Client: Which surface of the target does this binder cover? The target is the ribonuclease P protein component from Helicobacter enhydrae, and the design is a 77-residue minibinder.

Target sequence: MVTLKSKAEFDFVYKYGFRQHCKILSLYTIDIPHFKTENKVFTYKERKALSLFSAVREDYLIGLSVSKKNGNAPQRNKIKRRLRAFCRNHQKDLQSHILLFVARDGILDCTYSALEEEIWKMLNKRRKSV

Starting binder: NIAEELDALGQKVFNIHMQISKYADEPGGEEKIAKAKARFEEVMKEAEKISPDFAKEQRDFHDLFLSHIEKRMARKQ

Modelled complex:
Amino acid sequence: MVTLKSKAEFDFVYKYGFRQHCKILSLYTIDIPHFKTENKVFTYKERKALSLFSAVREDYLIGLSVSKKNGNAPQRNKIKRRLRAFCRNHQKDLQSHILLFVARDGILDCTYSALEEEIWKMLNKRRKSV
Amino acid sequence: NIAEELDALGQKVFNIHMQISKYADEPGGEEKIAKAKARFEEVMKEAEKISPDFAKEQRDFHDLFLSHIEKRMARKQ
Repeated sequence: MVTLKSKAEFDFVYKYGFRQHCKILSLYTIDIPHFKTENKVFTYKERKALSLFSAVREDYLIGLSVSKKNGNAPQRNKIKRRLRAFCRNHQKDLQSHILLFVARDGILDCTYSALEEEIWKMLNKRRKSV
Repeated sequence: NIAEELDALGQKVFNIHMQISKYADEPGGEEKIAKAKARFEEVMKEAEKISPDFAKEQRDFHDLFLSHIEKRMARKQ
């Protein structure tokens, strides 16, 4: 598991990722082997981000966006731990993907099983669309 | 102008990196990667004439990029 580090990496995923929403989170995904670069002009920062993503594609990358509006520091850490646990538990299905999780209202009130179910609904819908 | 020239060289570096990433998955890709590394050095010769600082930045990123490629290729063994 590789973590998104820079603003440029997050910005790339926000701009080019396939966006899905549910009540508790937004999910942006890039399937690296199927990401089309033909006929696109990338900025300098975008080229470096994509080069790095391409180099690490046999792993998976995650970004976690949990703001102060989602809770206090212990609550935000709980959200992050649950999202990381999901990714580790399902790592075989995440290979060669970039996943950016954006916490939304209601995420603290759901069970882990509900969180997992919502994430899988989004991931399975994307896989059928490809 | 100089900014446009550096951007064009940066585009060439990007294209080389995307090719190396593709070759890393191919049987016998090591020979193609070596040729792509030689093309990178040719681009750096031009970059050094225009901006040694830009060339150093590109070389540092290139080394980082290759470190990940090498880890990826070693996992397949």

Consultant: It covers a helical stretch of the target, from Tyr44 to Val56, and the loops on either side. All the structures and outcomes here come from computation, and none has been measured.

On the binder's first helix, Asp7 pairs with target Arg47, Phe14 rests against target Phe42, Arg47 and Leu50, and Ser21 hydrogen-bonds to target Ser54. On its third, Phe61, Phe65, His68 and Ile69 line the target helix, while Arg72, Arg75 and Lys76 reach the loop beyond. Residues are the binder's unless I call them the target's.

Client: What happens with Asp7Ser, Gln11Glu and Arg72Lys?

Consultant: That mutant ranks far lower than the start. Ser7 gives up the salt bridge to target Arg47. Arg72 hydrogen-bonds to the backbone of target Ser54 and Ala55, whereas lysine, with fewer donor groups, keeps only the first bond. Either loss could matter. Position 11 just grazes target Arg47 before and after.

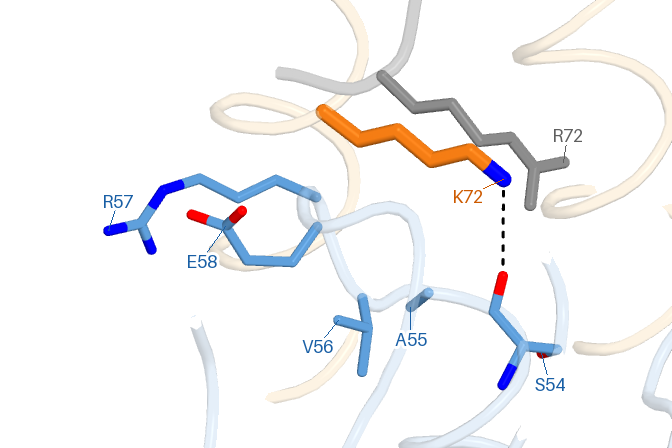
Arg72Lys beside target Ser54 to Glu58, with the old side chain gray, the new one orange and target residues blue. The close-ups each come from a single predicted structure, whose polar contacts are dashed; the text counts only contacts that most of the models share.

Client: And Asp7Tyr, Gln58Leu, Phe65Gln and Arg75His?

Consultant: Predicted binding is far worse than for the start. The swaps remove side chains that form salt bridges with target Arg47 and Asp59, and a ring that covers target Ser51 and Ala55. The mutant cannot be placed reliably, so its own contacts are unknown.

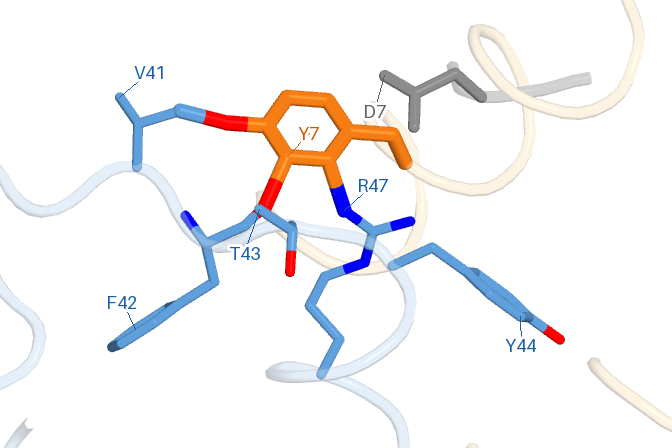
Asp7Tyr near target Phe42, Tyr44 and Arg47.

Client: What about Asp7Trp, Phe61Asp and Arg75Pro?

Consultant: This is also a much poorer predicted binder, with no dependable bound structure. The same salt-bridging residues go, a small charged group replaces the ring lying on target Lys48 and Ser51, and proline may disturb the third helix.

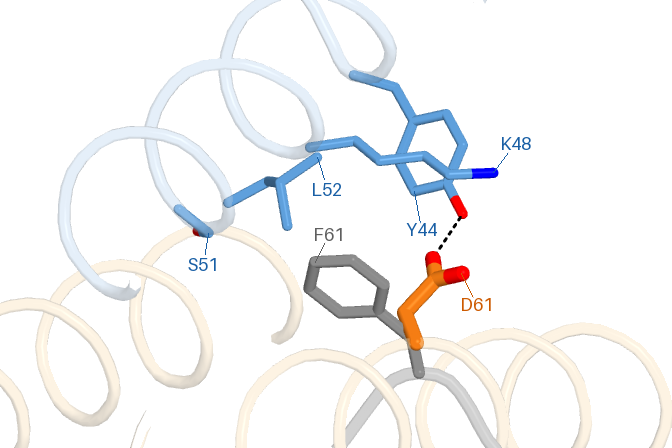
Phe61Asp with target Tyr44, Lys48, Ser51 and Leu52.

Client: How do Ala34Glu, Phe61His, His68Leu and Arg75Lys fare?

Consultant: They rank about level with the start, which remains the parent sequence. His61 still lays a ring against target Lys48, and Leu68 keeps contact with target Ala55 and Val56, so packing seems largely preserved. Lys75 loses the salt bridge to target Asp59, and position 34 makes no lasting contact.

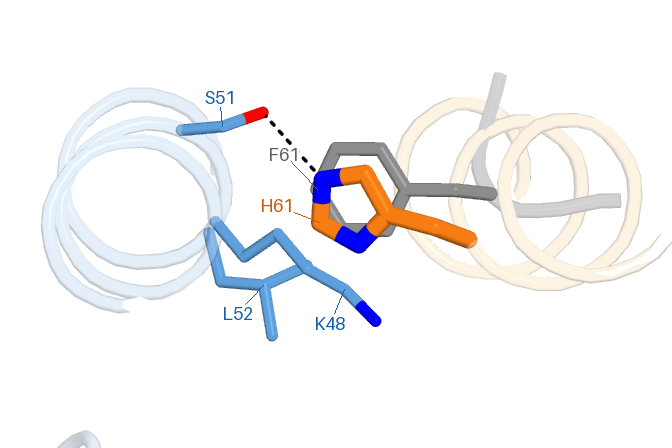
Phe61His against target Lys48, Ser51 and Leu52.

Client: What do Gln58Glu, His68Leu and Ile69Val do?

Consultant: The modelled interface improves, and this becomes the parent sequence. Where Gln58 only brushes target Tyr44, the binder's new Glu58 hydrogen-bonds to it and forms a salt bridge with target Lys48. Leu68 offers a nonpolar surface to target Ala55 and Val56, and Val69 stays on that alanine. The added charge pair is a plausible reason, though it is never tested alone.

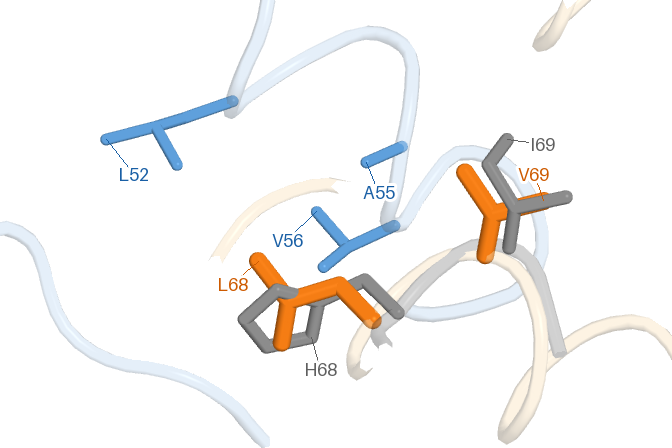
His68Leu and Ile69Val beside target Leu52, Ala55 and Val56.

Client: Suppose that parent takes Ala34Glu, Arg75Lys and Lys76Arg.

Consultant: Its rank is essentially unchanged, so the swaps are not kept. Positions 75 and 76 lose their salt bridges to target Asp59 and Glu58, and Glu34 has no steady partner. Those bridges at the binder's tip may contribute little.

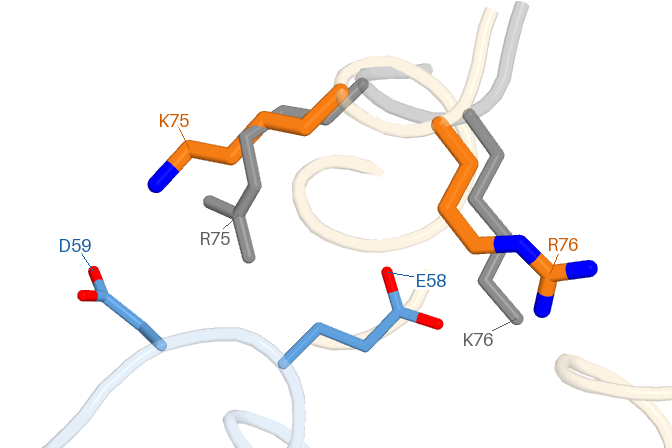
Lys76Arg and Arg75Lys near target Glu58 and Asp59.

Client: What comes of Asp7Asn, Gly10Pro and Arg72Gln?

Consultant: The mutant is predicted to bind worse than the parent. Neutral Asn7 loses the salt bridge to target Arg47. Gln72 bonds to the target backbone at Glu58 instead of Ser54 and Ala55. Pro10 gains contact with target Tyr44, but proline lacks the backbone hydrogen a helix uses, which may outweigh that.

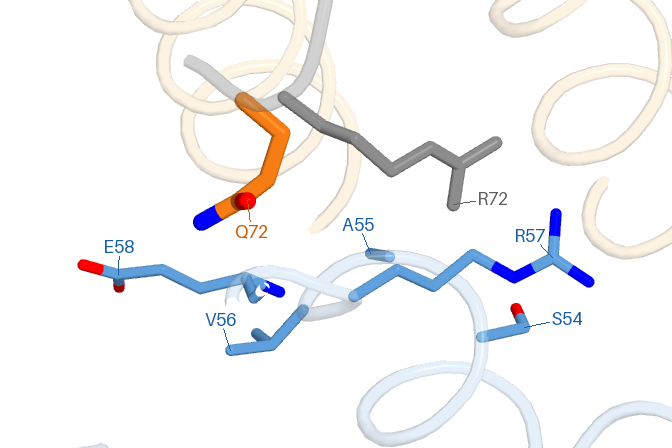
Arg72Gln alongside target Ser54 to Glu58.

Client: And Asp7Gln, Glu58Leu, Arg72Met and Arg75Val?

Consultant: These rank far lower, and no trustworthy complex emerges. Neutral side chains replace the partners of target Arg47, Lys48 and Asp59, and methionine cannot supply arginine's hydrogen bonds. Probably too many polar anchors go at once.

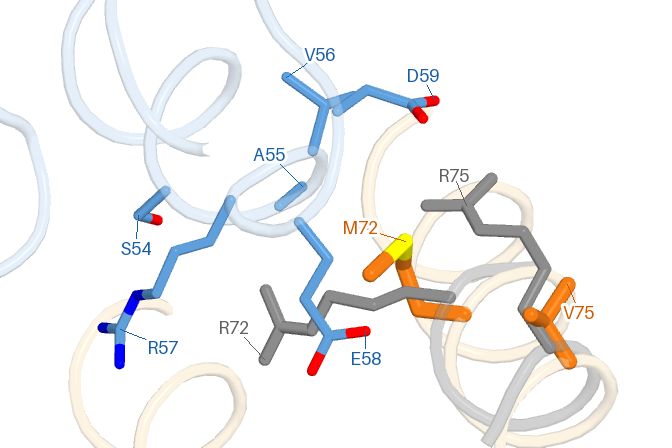
Arg72Met and Arg75Val laid onto the parent's pose, with target Ser54 to Asp59.

Client: How about Ser21Glu, Glu57Asn and Phe61Asn?

Consultant: That gives a far poorer predicted binder, whose position on the target is uncertain. Glutamate may be too large where Ser21 meets target Ser54, and asparagine is unlikely to match Phe61's coverage of target Lys48, Ser51 and Leu52. Glu57 has little contact to lose in this parent.

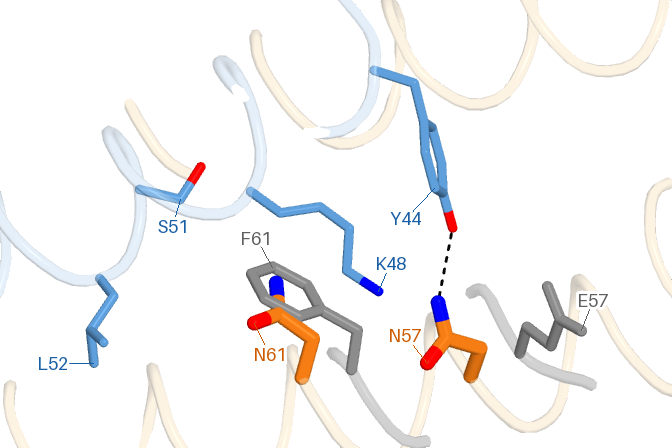
Phe61Asn and Glu57Asn with target Tyr44, Lys48, Ser51 and Leu52.

Client: Where do Phe65Tyr, Leu68Phe and Arg72Gln land?

Consultant: About even with the parent sequence, which stays. Tyr65 keeps the ring contacts with target Ser51 and Ala55, and Phe68 lies on target Leu52 and Val56. Gln72 lacks arginine's bonds to the target backbone, but His17 and Met18 now meet target Ser51, which may compensate. So Arg72 is replaceable in some settings.

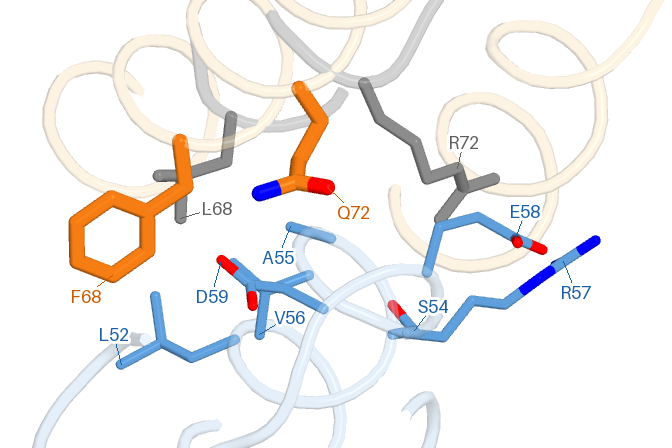
Arg72Gln and Leu68Phe near target Leu52 and Ser54 to Asp59.

Client: What follows from Ser21Glu, Glu58Lys, Phe61Tyr and Arg72Gly?

Consultant: The modelled interface deteriorates sharply, leaving no reliable arrangement to inspect. Lys58 would put a positive charge near target Lys48, and glycine removes the side chain that bonds to target Ser54 and Ala55. Both look costly, but the other swaps could share the blame.

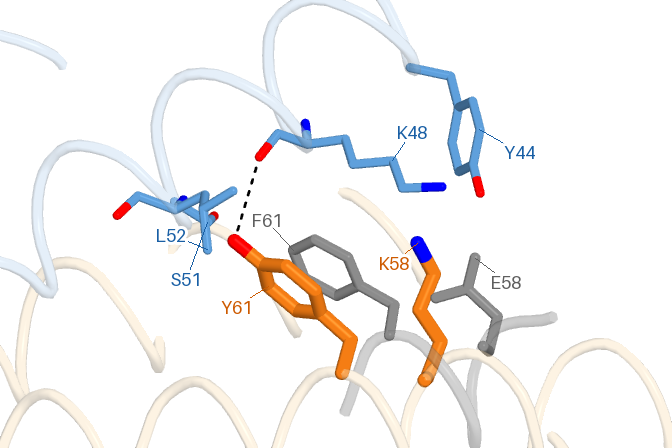
Phe61Tyr and Glu58Lys with target Tyr44, Lys48, Ser51 and Leu52.

Client: And from Asp25Ser, Phe54His, Glu58Met and Phe61Leu?

Consultant: This mutant ranks lower. Met58 loses the links to target Tyr44 and Lys48, His54 loses a faint contact with that tyrosine, and Leu61 no longer reaches target Ser51. Ser25 trades a salt bridge with target Arg57 for a hydrogen bond to target Glu58. The result fits a useful acid at binder position 58, without isolating it.

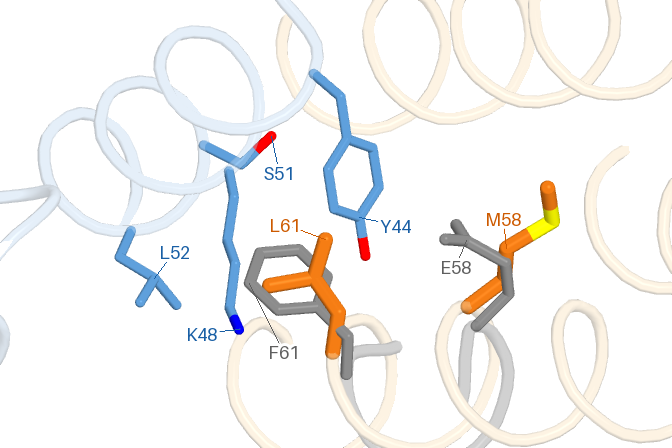
Phe61Leu and Glu58Met beside target Tyr44, Lys48, Ser51 and Leu52.

Client: What about Phe14Gln, Phe61Glu and Arg72Val?

Consultant: It is predicted to bind much worse, with no convincing placement. Both rings normally rest on nonpolar target surface, probably including the carbon stems of target Arg47 and Lys48. Polar replacements presumably cover it poorly, and valine's side chain cannot hydrogen-bond as Arg72 does.

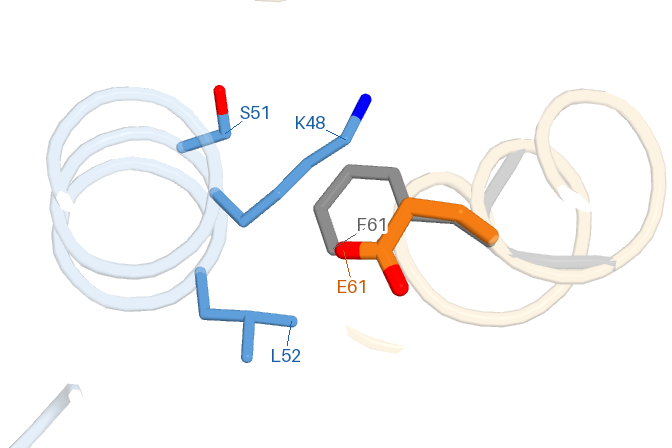
Phe61Glu laid onto the parent's pose, with target Lys48, Ser51 and Leu52.

Client: How does a mutant with Asp25Ser, Leu64Lys, Val69Ile and Arg75Lys compare?

Consultant: It ranks higher and takes over as the parent sequence. Ser25 gives up the salt bridge to target Arg57 but removes a negative charge beside target Glu58, which now pairs with the binder's Arg72. Lys64 and Ile69 maintain contact with target Leu52 and Ala55 respectively, while Lys75 lets go of target Asp59. Relieved repulsion may help, although Asp25Ser also appears in a lower-ranking mutant, so its company matters.

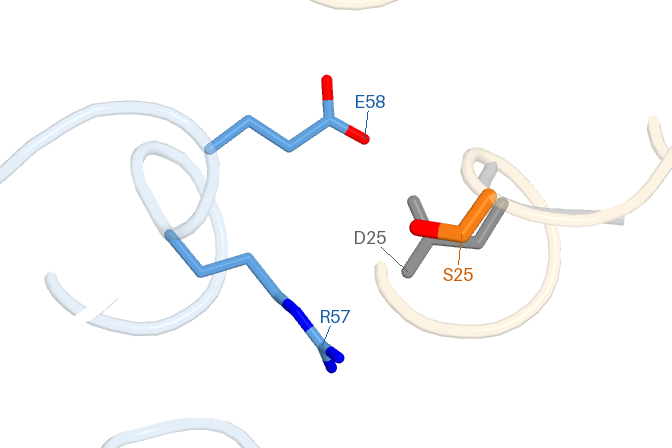
Asp25Ser next to target Arg57 and Glu58.

Client: What if this parent gets Gly10Ala, Ser25Thr and Phe61Tyr?

Consultant: It becomes a poorer predicted binder. Tyr61 gains a hydrogen bond to the backbone of target Lys48 but leaves target Ser51. Ala10 meets target Tyr44, and Thr25 changes little. Elsewhere, Phe14 loses target Phe42 and Ser21 its bond to the backbone of target Ser54, suggesting that added bulk shifts the first helix.

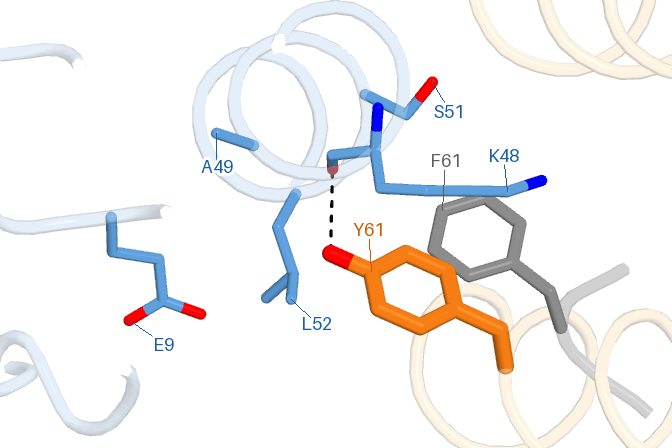
Phe61Tyr among target Lys48, Ala49, Ser51 and Leu52.

Client: And Phe14Thr, Phe54Arg and Phe65Met?

Consultant: The modelled interface deteriorates. Thr14 hydrogen-bonds to target Ser51 and the backbone of target Arg47, but loses target Phe42. Arg54 brings a like charge near that arginine, whose salt bridge with Asp7 disappears, and Met65 exchanges target Ala55 for Leu52. New hydrogen bonds apparently do not repay the losses.

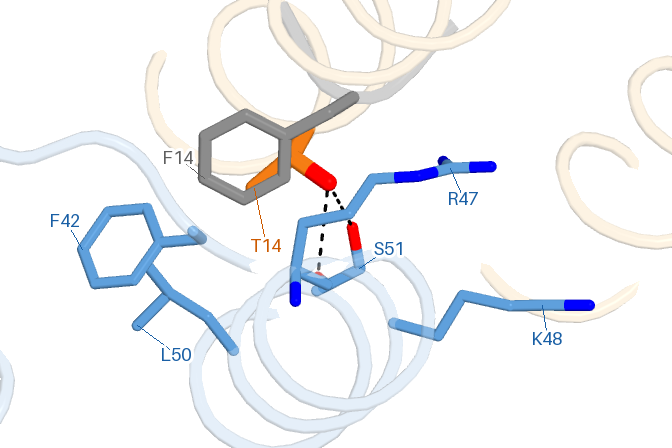
Phe14Thr with target Phe42, Arg47, Leu50 and Ser51.

Client: What is the effect of Glu5Arg, Lys22Asn and Lys76Asn?

Consultant: The mutant is predicted to bind better, and all three swaps carry forward. Unlike Lys22, which has no steady partner, Asn22 hydrogen-bonds to target Arg57, and Ser25 now does too. Asn76 replaces a salt bridge to target Glu58 with a hydrogen bond, while position 5 stays out of contact. Neutral polar groups may suit this loop, where opposite charges sit side by side.

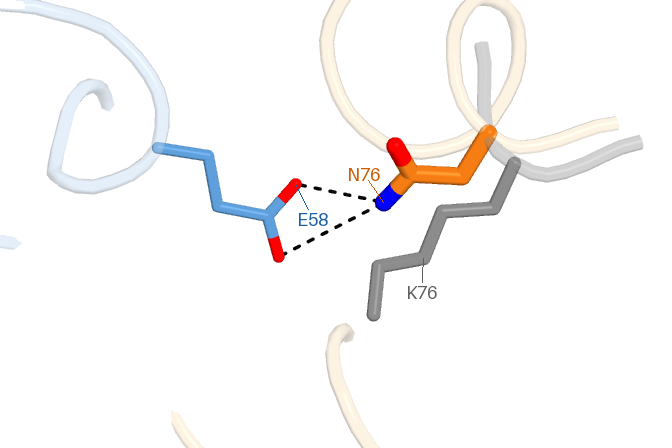
Lys76Asn beside target Glu58.

Client: How do Phe14His, Phe65Asp and Arg72Ala turn out?

Consultant: They rank far below the new parent, with no well-defined complex. Histidine makes the ring facing target Phe42 and Leu50 more polar, aspartate would put a charge against target Ala55, and alanine cannot reproduce Arg72's bonds. Any of these could contribute.

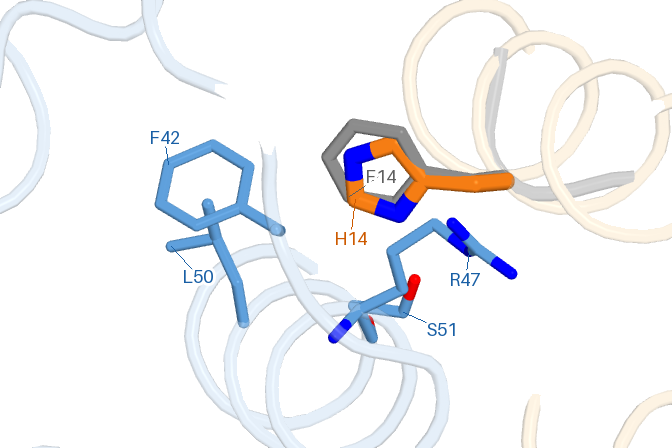
Phe14His laid onto the parent's pose, with target Phe42, Arg47, Leu50 and Ser51.

Client: What about Asn22Leu, Ser25Met, Leu68Val and Ile69Arg?

Consultant: Predicted binding is much worse. Leu22 and Met25 lose the hydrogen bonds to target Arg57, and the shorter Val68 misses target Val56. Arg69 pairs with target Glu58 and bonds to the backbone of target Ala55, but Arg72 loses its own hold on the target backbone, as though one arginine displaces the other.

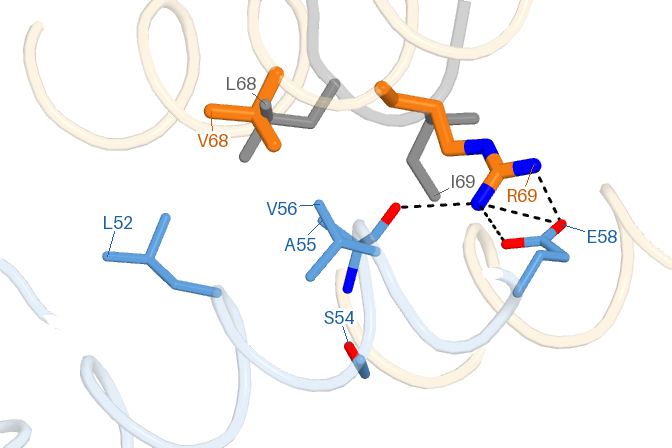
Leu68Val and Ile69Arg with target Leu52, Ala55, Val56 and Glu58.

Client: Which design is best overall?

Consultant: The one carrying Glu5Arg, Lys22Asn, Asp25Ser, Gln58Glu, Leu64Lys, His68Leu, Arg75Lys and Lys76Asn, with position 69 back to isoleucine. It ranks far higher than the start, and its interface is predicted with confidence.

Its sequence: NIAERLDALGQKVFNIHMQISNYASEPGGEEKIAKAKARFEEVMKEAEKISPDFAKEERDFHDKFLSLIEKRMAKNQ

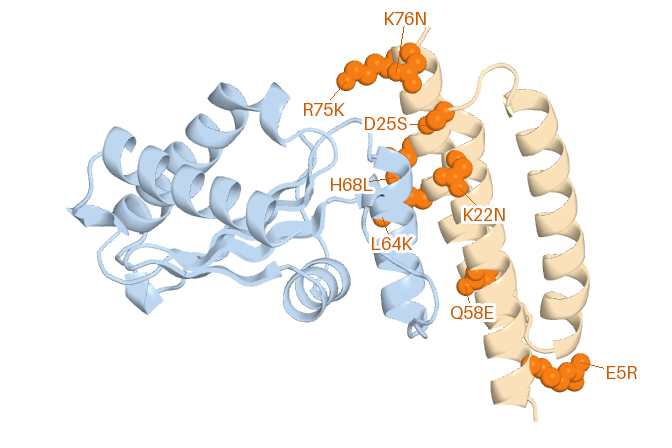
The final complex, with the target pale blue, the binder pale orange and side chains that differ from the start as orange spheres.

Client: So what does this target want from a binder?

Consultant: The predictions favor a nonpolar middle with polar anchors at both ends, though grouped swaps leave each position's share uncertain. In the middle, they favor Phe14 on target Phe42, Arg47 and Leu50, Phe61 on target Lys48, Ser51 and Leu52, and Phe65, Leu68 and Ile69 around target Ala55. Other rings, namely His61, Tyr65 and Phe68, appear in mutants that hold their rank.

At one end, they favor the binder's acids Asp7 and Glu58 facing target Arg47 and Lys48. At the other, they favor a small Ser21 against target Ser54, Arg72 bonding to the target backbone, and neutral hydrogen-bonding residues at 22, 25 and 76 for target Arg57 and Glu58. The salt bridge from position 75 seems dispensable.

They argue against removing those acids, putting small polar or charged residues in place of the central rings, and adding proline within helices. They also disfavor positive charges facing target Arg47 or Lys48, crowding near Arg72, and greasy side chains facing target Arg57.